Mutating a helical minibinder against a DUF4404 family protein

The target is a DUF4404 family protein, or possibly one domain of it, from a Spirochaetales bacterium.

Target sequence: MIQNSLIQNTIHDLEAKIQTSENLSVAQRADLLILVKSLSSEVEQLAVTHQEDAGSIADFAQVTTKQVLRTQQNPALLKASVNALETSVEKFEASHPSLTQAVNTFCNYLSGMGI

Starting binder sequence: SRRSRRRRRRRRRRLRRNLRELAPYTRRQIRRQGGGAEAARAALEALEAAFRQATTDQQMIKIIIKILALLDDLT

Predicted complex (target, then binder):
């Protein structure tokens, strides 16, 4: 599906950013790559039935991670980005609990890194 | 249902709070760019107007993504 291609590209770009970032410890890089792979799997499953929502979640994950990877972080922007990502999956809590859990785990990790 | 409406209201409240934090910060970053920032200022104004007109959570979410992308380009 065309949307799945765009989602895959977004996830690929996110993974590349994590692999090349100067602002991550070895442990943080490894943890983030594991979390992104888990999130990618859940987002691609969602895309089968909710293509546009899945694209938005992938876009938020990319933008939120970029905020964490900045040399000079802004805590308010990171908080806003994390909030938006969490909000984007709320309606799927009952129907896709694994997705919601993957997003919440990802957001908790990013929040711990930023402040 | 009443439960569904309550969840939607909470989501929209969070999204509005999110915008209230992002838009002023983005506007400050645009001002710091100096010359050549007119297009970014117009884009932010259009996004804020679109957010006020949004009728679904999805529309609100997409607008916040666009503001974050605009900010990423500035900084």
């Amino acid at each position: 599906m065309i949307q799945n291609s765009l989602i895959q590209n977004t996830i690929h770009d996110l993974e590349a950013k994590i692999q090349t970032s100067e602002n991550l410890s070895v442990a943080q890089r490894a943890d983030l790559l594991i979390l992104v792979k888990s999130l990618s799997s859940e987002v691609e499953q969602l895309a089968v039935t909710h293509q546009e929502d899945a694209g938005s979640i992938a876009d938020f994950a990319q933008v939120t991670t970029k905020q964490v990877l900045r040399t000079q972080q802004n805590p308010a922007l990171l908080k806003a980005s994390v909030n938006a990502l969490e909000t984007s999956v709320e309606k799927f809590e009952a129907s896709h609990p694994s997705l919601t859990q993957a997003v919440n785990t990802f957001c908790n990790y990013l929040s711990g890194m930023g402040i | 249902s009443r439960r569904s409406r309550r969840r939607r209201r909470r989501r929209r409240r969070r999204l509005r709070r999110n915008l209230r934090e992002l838009a002023p910060y983005t506007r400050r970053q645009i001002r710091r760019q100096g010359g050549g920032a007119e297009a970014a200022r117009a884009a932010l104004e259009a996004l804020e107007a679109a957010f006020r007109q949004a009728t679904t959570d999805q529309q609100m979410i997409k607008i916040i993504i666009k503001i974050l992308a605009l900010l990423d380009d500035l900084t």

The site is mostly helical. Target residues F60, V63, L77, A80 and A84 offer nonpolar surface, accompanied by polar residues such as Q67, N74 and T87 and charged ones such as E52, K66, R70 and E90. The 75-residue binder meets this site with its first and third helices. All structures and binding effects here are predicted by a model, and none has been measured at the bench. Each design mutates the parent, meaning the best binder so far, and is compared with it.

The first design changes L to K at position 71, in the third helix, where leucine rests against target L77. Computed binding goes down, and the parent stays. The model cannot place this variant confidently. A long, positive side chain may be unwelcome so near target R70.

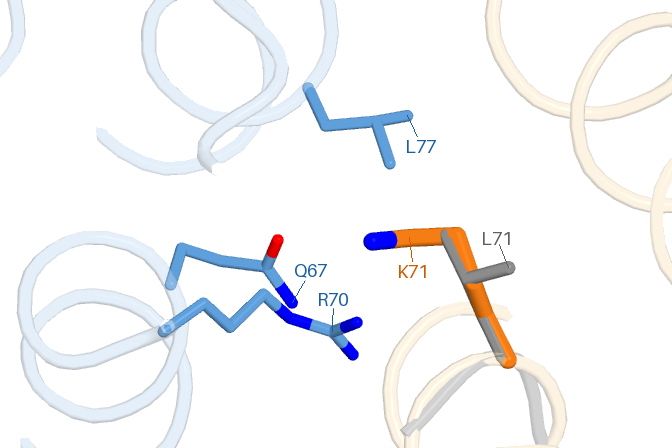
L to K at position 71, laid onto the parent's pose near target Q67, R70 and L77, with the old side chain gray, the new one orange and target residues blue. Dashes in these pictures mark polar contacts in a single prediction; the description keeps to bonds found in a majority of the models.

The next mutation is N to D at position 18, in the first helix. The asparagine lies against target A80 and hydrogen bonds to its backbone. Computed binding is about level, so the parent is kept. Aspartate has a similar shape without the amide hydrogen bond donor, but the pose is too uncertain to show whether that matters.

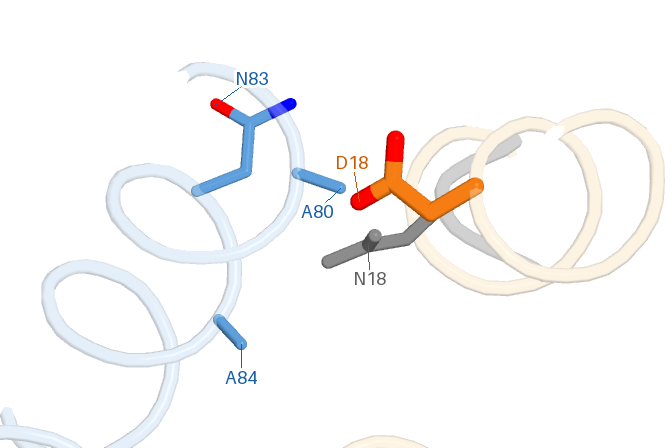
N to D at position 18, with target A80, N83 and A84.

Another design tries L to S at position 71, again replacing the leucine against target L77. Computed binding goes up, and this becomes the parent. Serine still touches L77, and binder D72 gains a hydrogen bond to target Q67. A small polar residue may let this end of the helix settle closer.

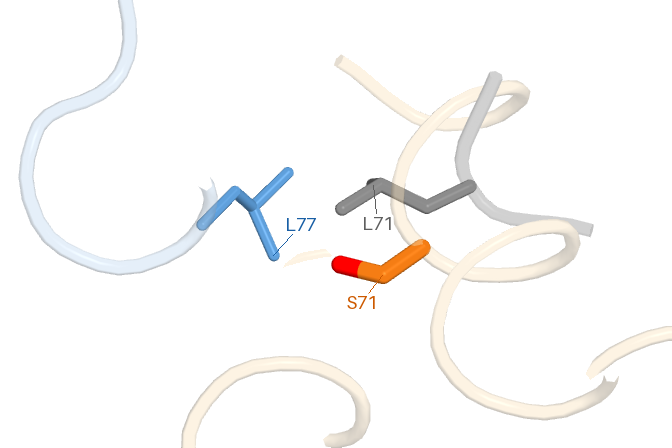
L to S at position 71, with target L77.

N to K at position 18 replaces the asparagine bonded to the backbone of target A80. Computed binding drops sharply, and the mutation is discarded. No reliable pose emerges. Since the shorter aspartate made little difference, lysine's length or positive charge is the likelier problem.

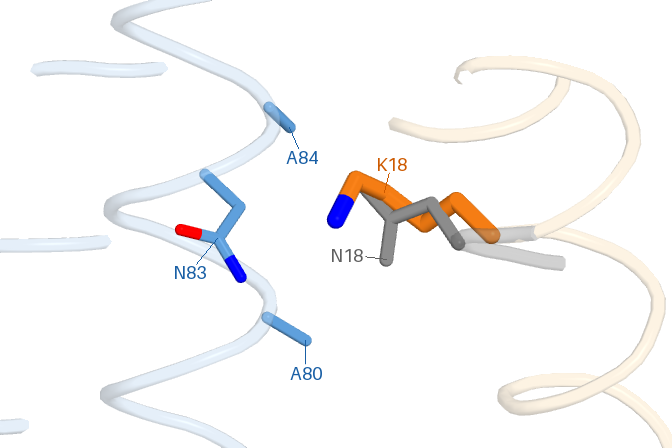
N to K at position 18, with target A80, N83 and A84.

The following design combines L to R at position 15 with S to A at position 71. The first-helix leucine contacts target T87, and the serine contacts target L77. Computed binding goes far down, leaving the parent in place. The pose is uncertain. Burying arginine could be costly, but so could losing the serine hydroxyl, and this pair cannot separate the two.

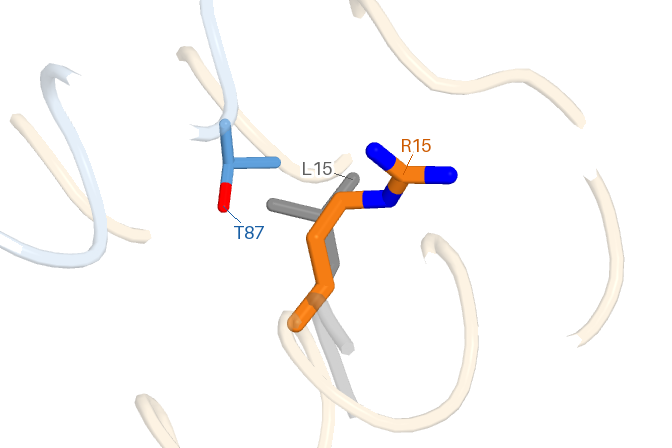
L to R at position 15, with target T87.

R to K at position 14 comes with Y to E at position 25, both in the first helix. The arginine forms a salt bridge with target E90, while the tyrosine hydrogen bonds to target N74 and lies along A76 and L77. Computed binding goes up, and both mutations are carried forward. The new residues keep those contacts, while binder D72 loses a salt bridge to target R70. The contacts do not explain the gain or show which mutation provides it.

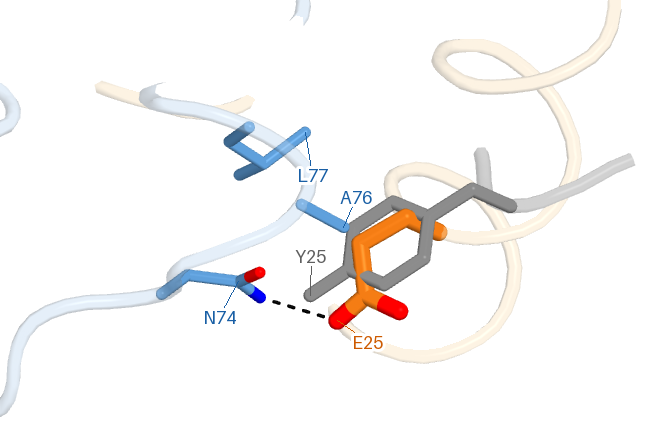
Y to E at position 25, with target N74, A76 and L77.

K to E at position 14 reverses the charge paired with target E90. Computed binding goes down, so the lysine stays. Glutamate loses the salt bridge and only grazes target T87, probably because the acidic E90 repels it.

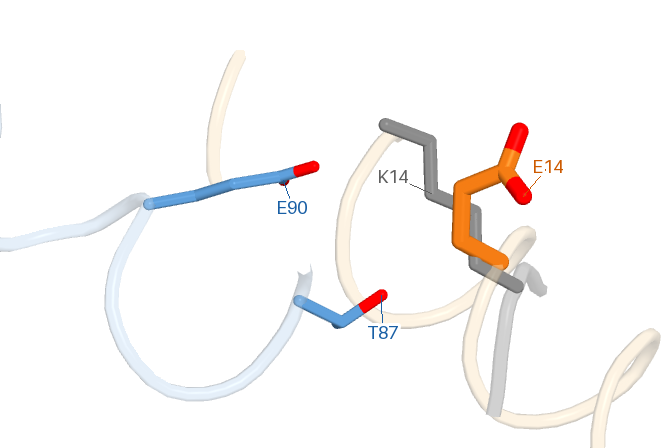
K to E at position 14, with target T87 and E90.

Next come L to R at position 22 and L to Q at position 68. The former leucine, in the first helix, covers target A80, and the latter, in the third, sits against target F60, V63 and S81. Computed binding falls steeply, and neither mutation is kept. The model finds no dependable pose. Both put polar groups against largely nonpolar surface, so either could be responsible.

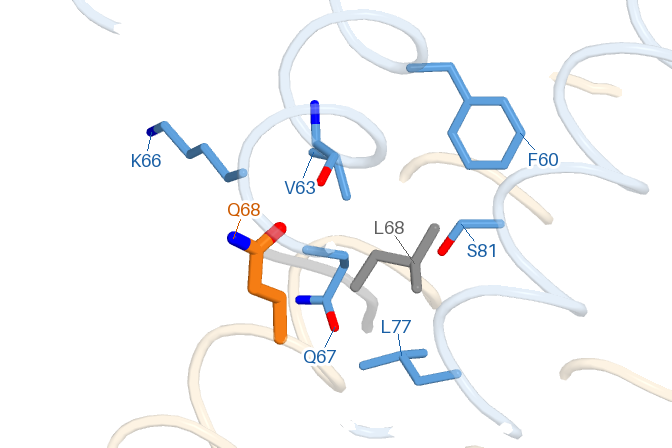
L to Q at position 68, with target F60, V63, K66, Q67, L77 and S81.

One design pairs Q to E at position 29 with Q to M at position 58. Binder Q29, in the first helix, only brushes target R70, N74 and L77, while Q58, in the third, touches target E52 and hydrogen bonds to S56. Computed binding goes up, giving a new parent. E29 forms a salt bridge with R70, hydrogen bonds to N74 and touches L77, and M58 lies against E52 and D53. Binder S71 also gains a hydrogen bond to target Q67. The new charge pair is a plausible cause, though neither mutation is tested alone.

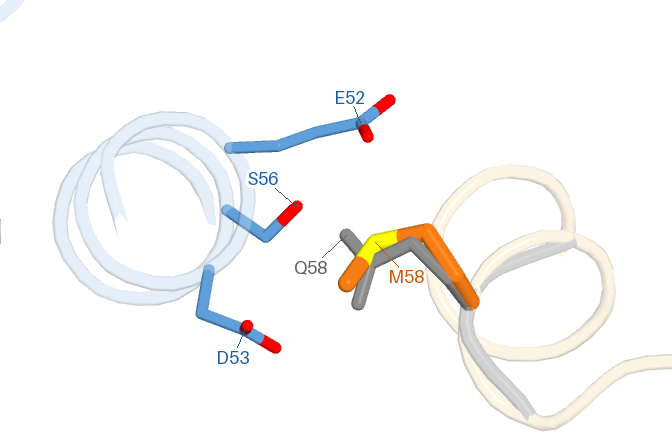
Q to M at position 58, with target E52, D53 and S56.

D to N at position 72 alters a third-helix residue that now simply leans on target K66. Computed binding goes up, and the mutation joins the parent. Asparagine keeps that contact and hydrogen bonds to target Q67 and the backbone of V63. Binder S71 gains a hydrogen bond to target R70, while E29 leaves L77. The likely advantage is that an amide can donate a hydrogen bond to a backbone carbonyl, which a charged aspartate cannot.

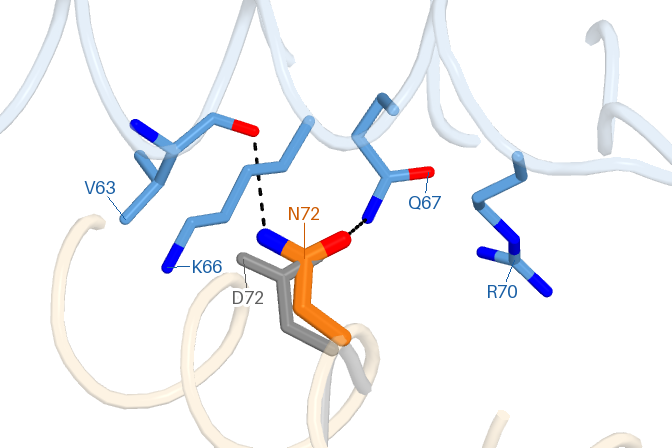
D to N at position 72, with target V63, K66, Q67 and R70.

I to A at position 61 shortens a third-helix side chain that contacts target F60 and S88. Computed binding holds roughly steady, and the parent is retained. Alanine touches target A84 and T87 instead. Binder K14 loses its salt bridge to target E90, while binder R11 and R7 pair with target E90 and E93. This rearrangement may offset the lost packing.

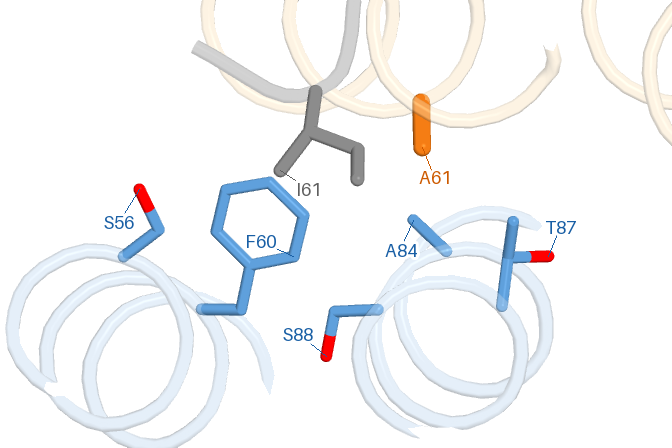
I to A at position 61, with target S56, F60, A84, T87 and S88.

L to N at position 68 is tried with S to N at position 71. The leucine sits against target F60, V63 and S81, and the serine hydrogen bonds to target Q67 and R70. Computed binding goes down a long way, and both are dropped. N68 keeps V63 and bonds to Q67 but leaves F60 and S81, while N71 touches L77 without the serine's hydrogen bonds. Either loss could matter, although both designs with a polar residue at 68 fare badly.

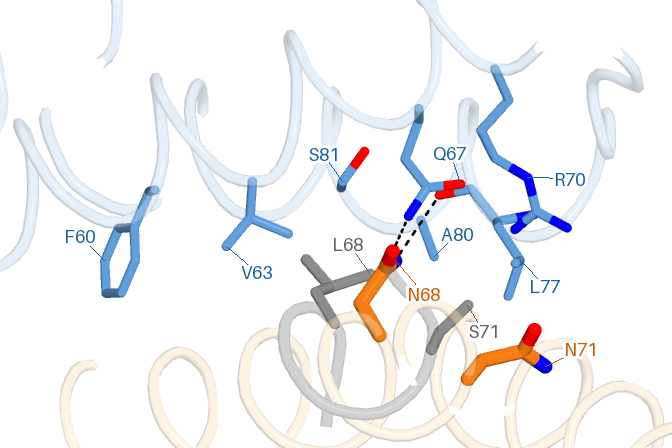
L to N at position 68 and S to N at position 71, with target F60, V63, Q67, R70, L77, A80 and S81.

L to H at position 15 replaces the leucine against target T87. Computed binding plunges, so the leucine stays. The variant has no trustworthy pose. Together with the design carrying arginine here, this suggests that the position needs a nonpolar side chain, perhaps also to support the binder's fold.

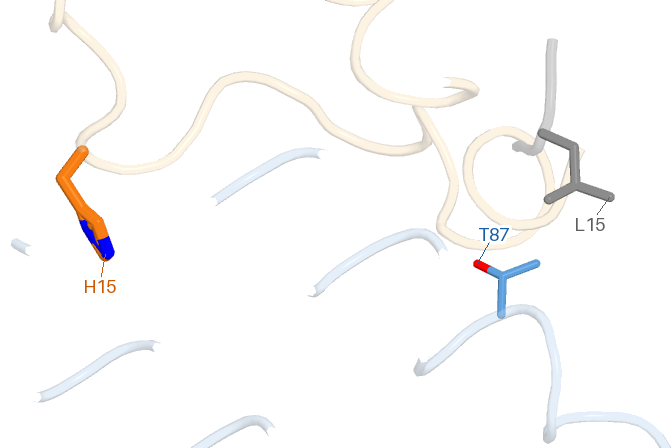
L to H at position 15, laid onto the parent's pose beside target T87.

L to Y at position 22 puts a ring where leucine contacts target L77 and A80. Computed binding goes far down, and the parent stands. Tyrosine keeps only A80. Binder N18 loses target A84, and binder R11 moves from target T87 and E90 toward the like-charged K91. The ring seems too bulky, displacing the first helix.

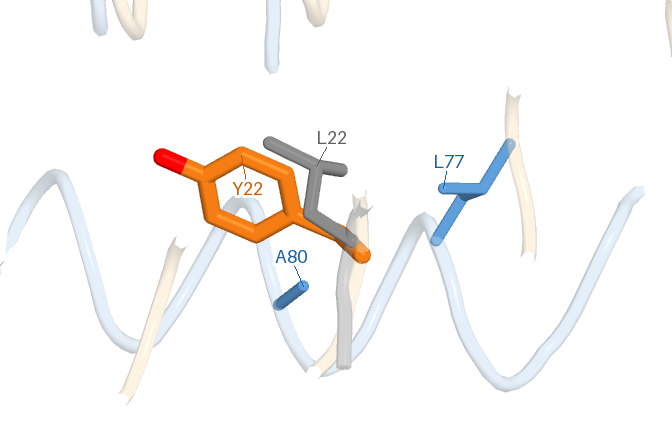
L to Y at position 22, with target L77 and A80.

E to M at position 25 replaces a glutamate that hydrogen bonds to target N74 and lies along A76 and L77. Computed binding hardly moves, and glutamate is kept. Methionine gives up N74 but touches A76, L77 and A80, so nonpolar packing may compensate for the hydrogen bond.

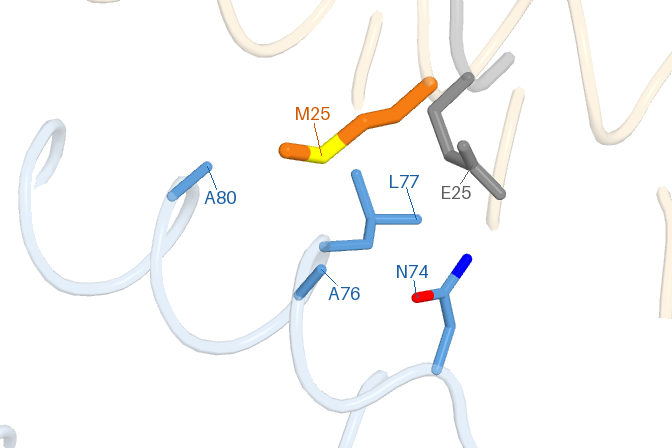
E to M at position 25, with target N74, A76, L77 and A80.

L to I at position 22 reshapes the side chain against target L77 and A80. Computed binding goes up, and this design becomes the parent. Isoleucine keeps both contacts, while binder L68 reaches target L77 and binder D57 forms a salt bridge with target K91. Binder R11 leaves target T87. Moving the branch nearer the backbone may seat the helices better in a space that appears too tight for tyrosine.

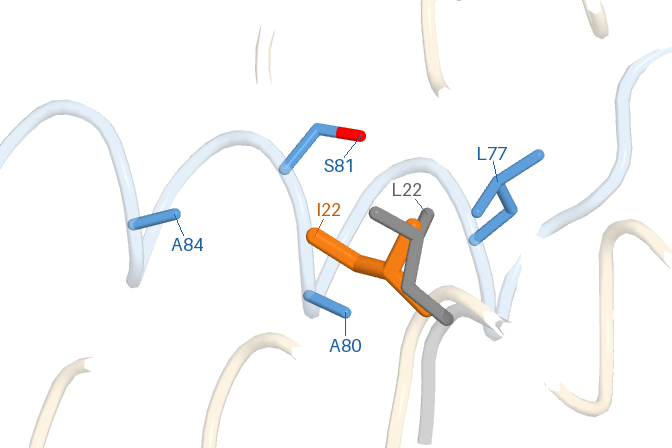
L to I at position 22, with target L77, A80, S81 and A84.

N to A at position 18 is combined with F to L at position 51. The asparagine now touches target A84, and the phenylalanine, in the second helix, has no lasting target contact. Computed binding is essentially unchanged, and neither is adopted. Alanine skims target A80 and A84, and L51 also lacks steady contact. Binder L15 gains A84, while binder D57 loses target K91. Position 18 appears to tolerate short side chains, though the two mutations could offset each other.

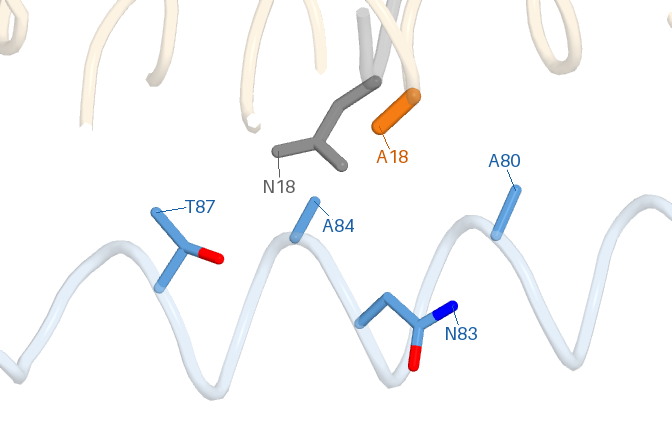
N to A at position 18, with target A80, N83, A84 and T87.

I to T at position 61 puts a hydroxyl where isoleucine contacts target F60 and S88. Computed binding goes down, and isoleucine stays. Threonine keeps only F60, and binder L15, D57 and K62 lose contacts with target T87, K91 and E52, respectively. Since the smaller alanine was tolerated in an earlier parent, polarity is a likelier cause than lost size.

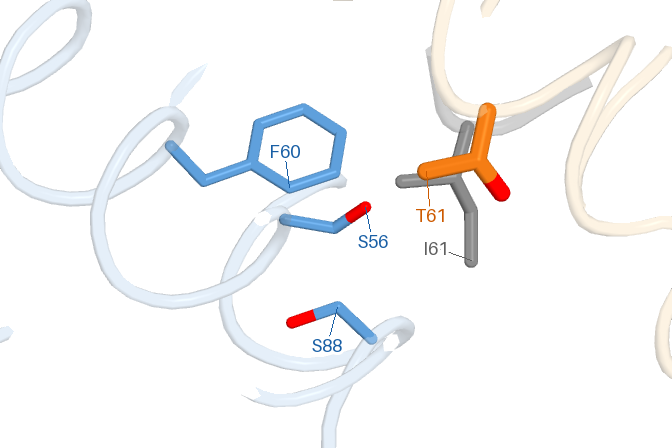
I to T at position 61, with target S56, F60 and S88.

The best design overall is the one that introduced isoleucine at position 22. It carries K14, I22, E25, E29, M58, S71 and N72. Its computed binding is far above that of the starting binder, and its interface is confidently predicted.

Final binder sequence: SRRSRRRRRRRRRKLRRNLREIAPETRREIRRQGGGAEAARAALEALEAAFRQATTDMQMIKIIIKILALSNDLT

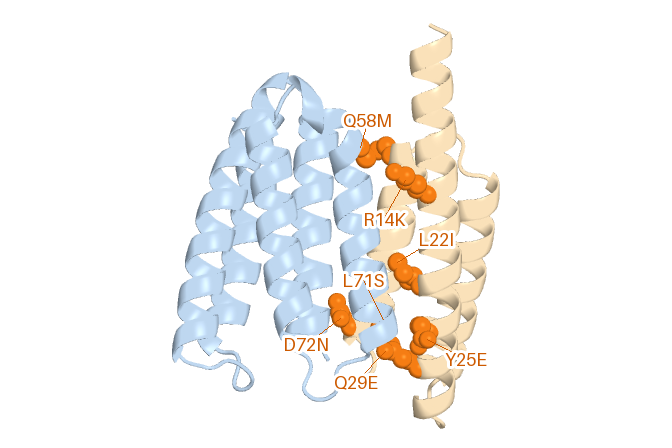
The final complex, with the target pale blue, the binder pale orange and side chains that differ from the start as orange spheres.

For this target, the predictions favor a nonpolar center. Binder I61, I64, I65 and L68 cover target F60, with the last two also reaching V63, although 64 and 65 were never varied. On the first helix, leucine at 15 suits target T87, and isoleucine at 22 suits L77 and A80.

Around that center, the predictions favor matched polar groups: a positive residue at binder position 14 for target E90, glutamate at 29 for R70 and N74, serine at 71 for Q67 and R70, and asparagine at 72 for Q67 and the V63 backbone. Position 25 accepts glutamate or methionine, and 18 accepts short side chains. The predictions argue against polar residues at 15, 61 and probably 68, a bulky ring at 22, lysine at 18 or 71, and a negative charge facing target E90.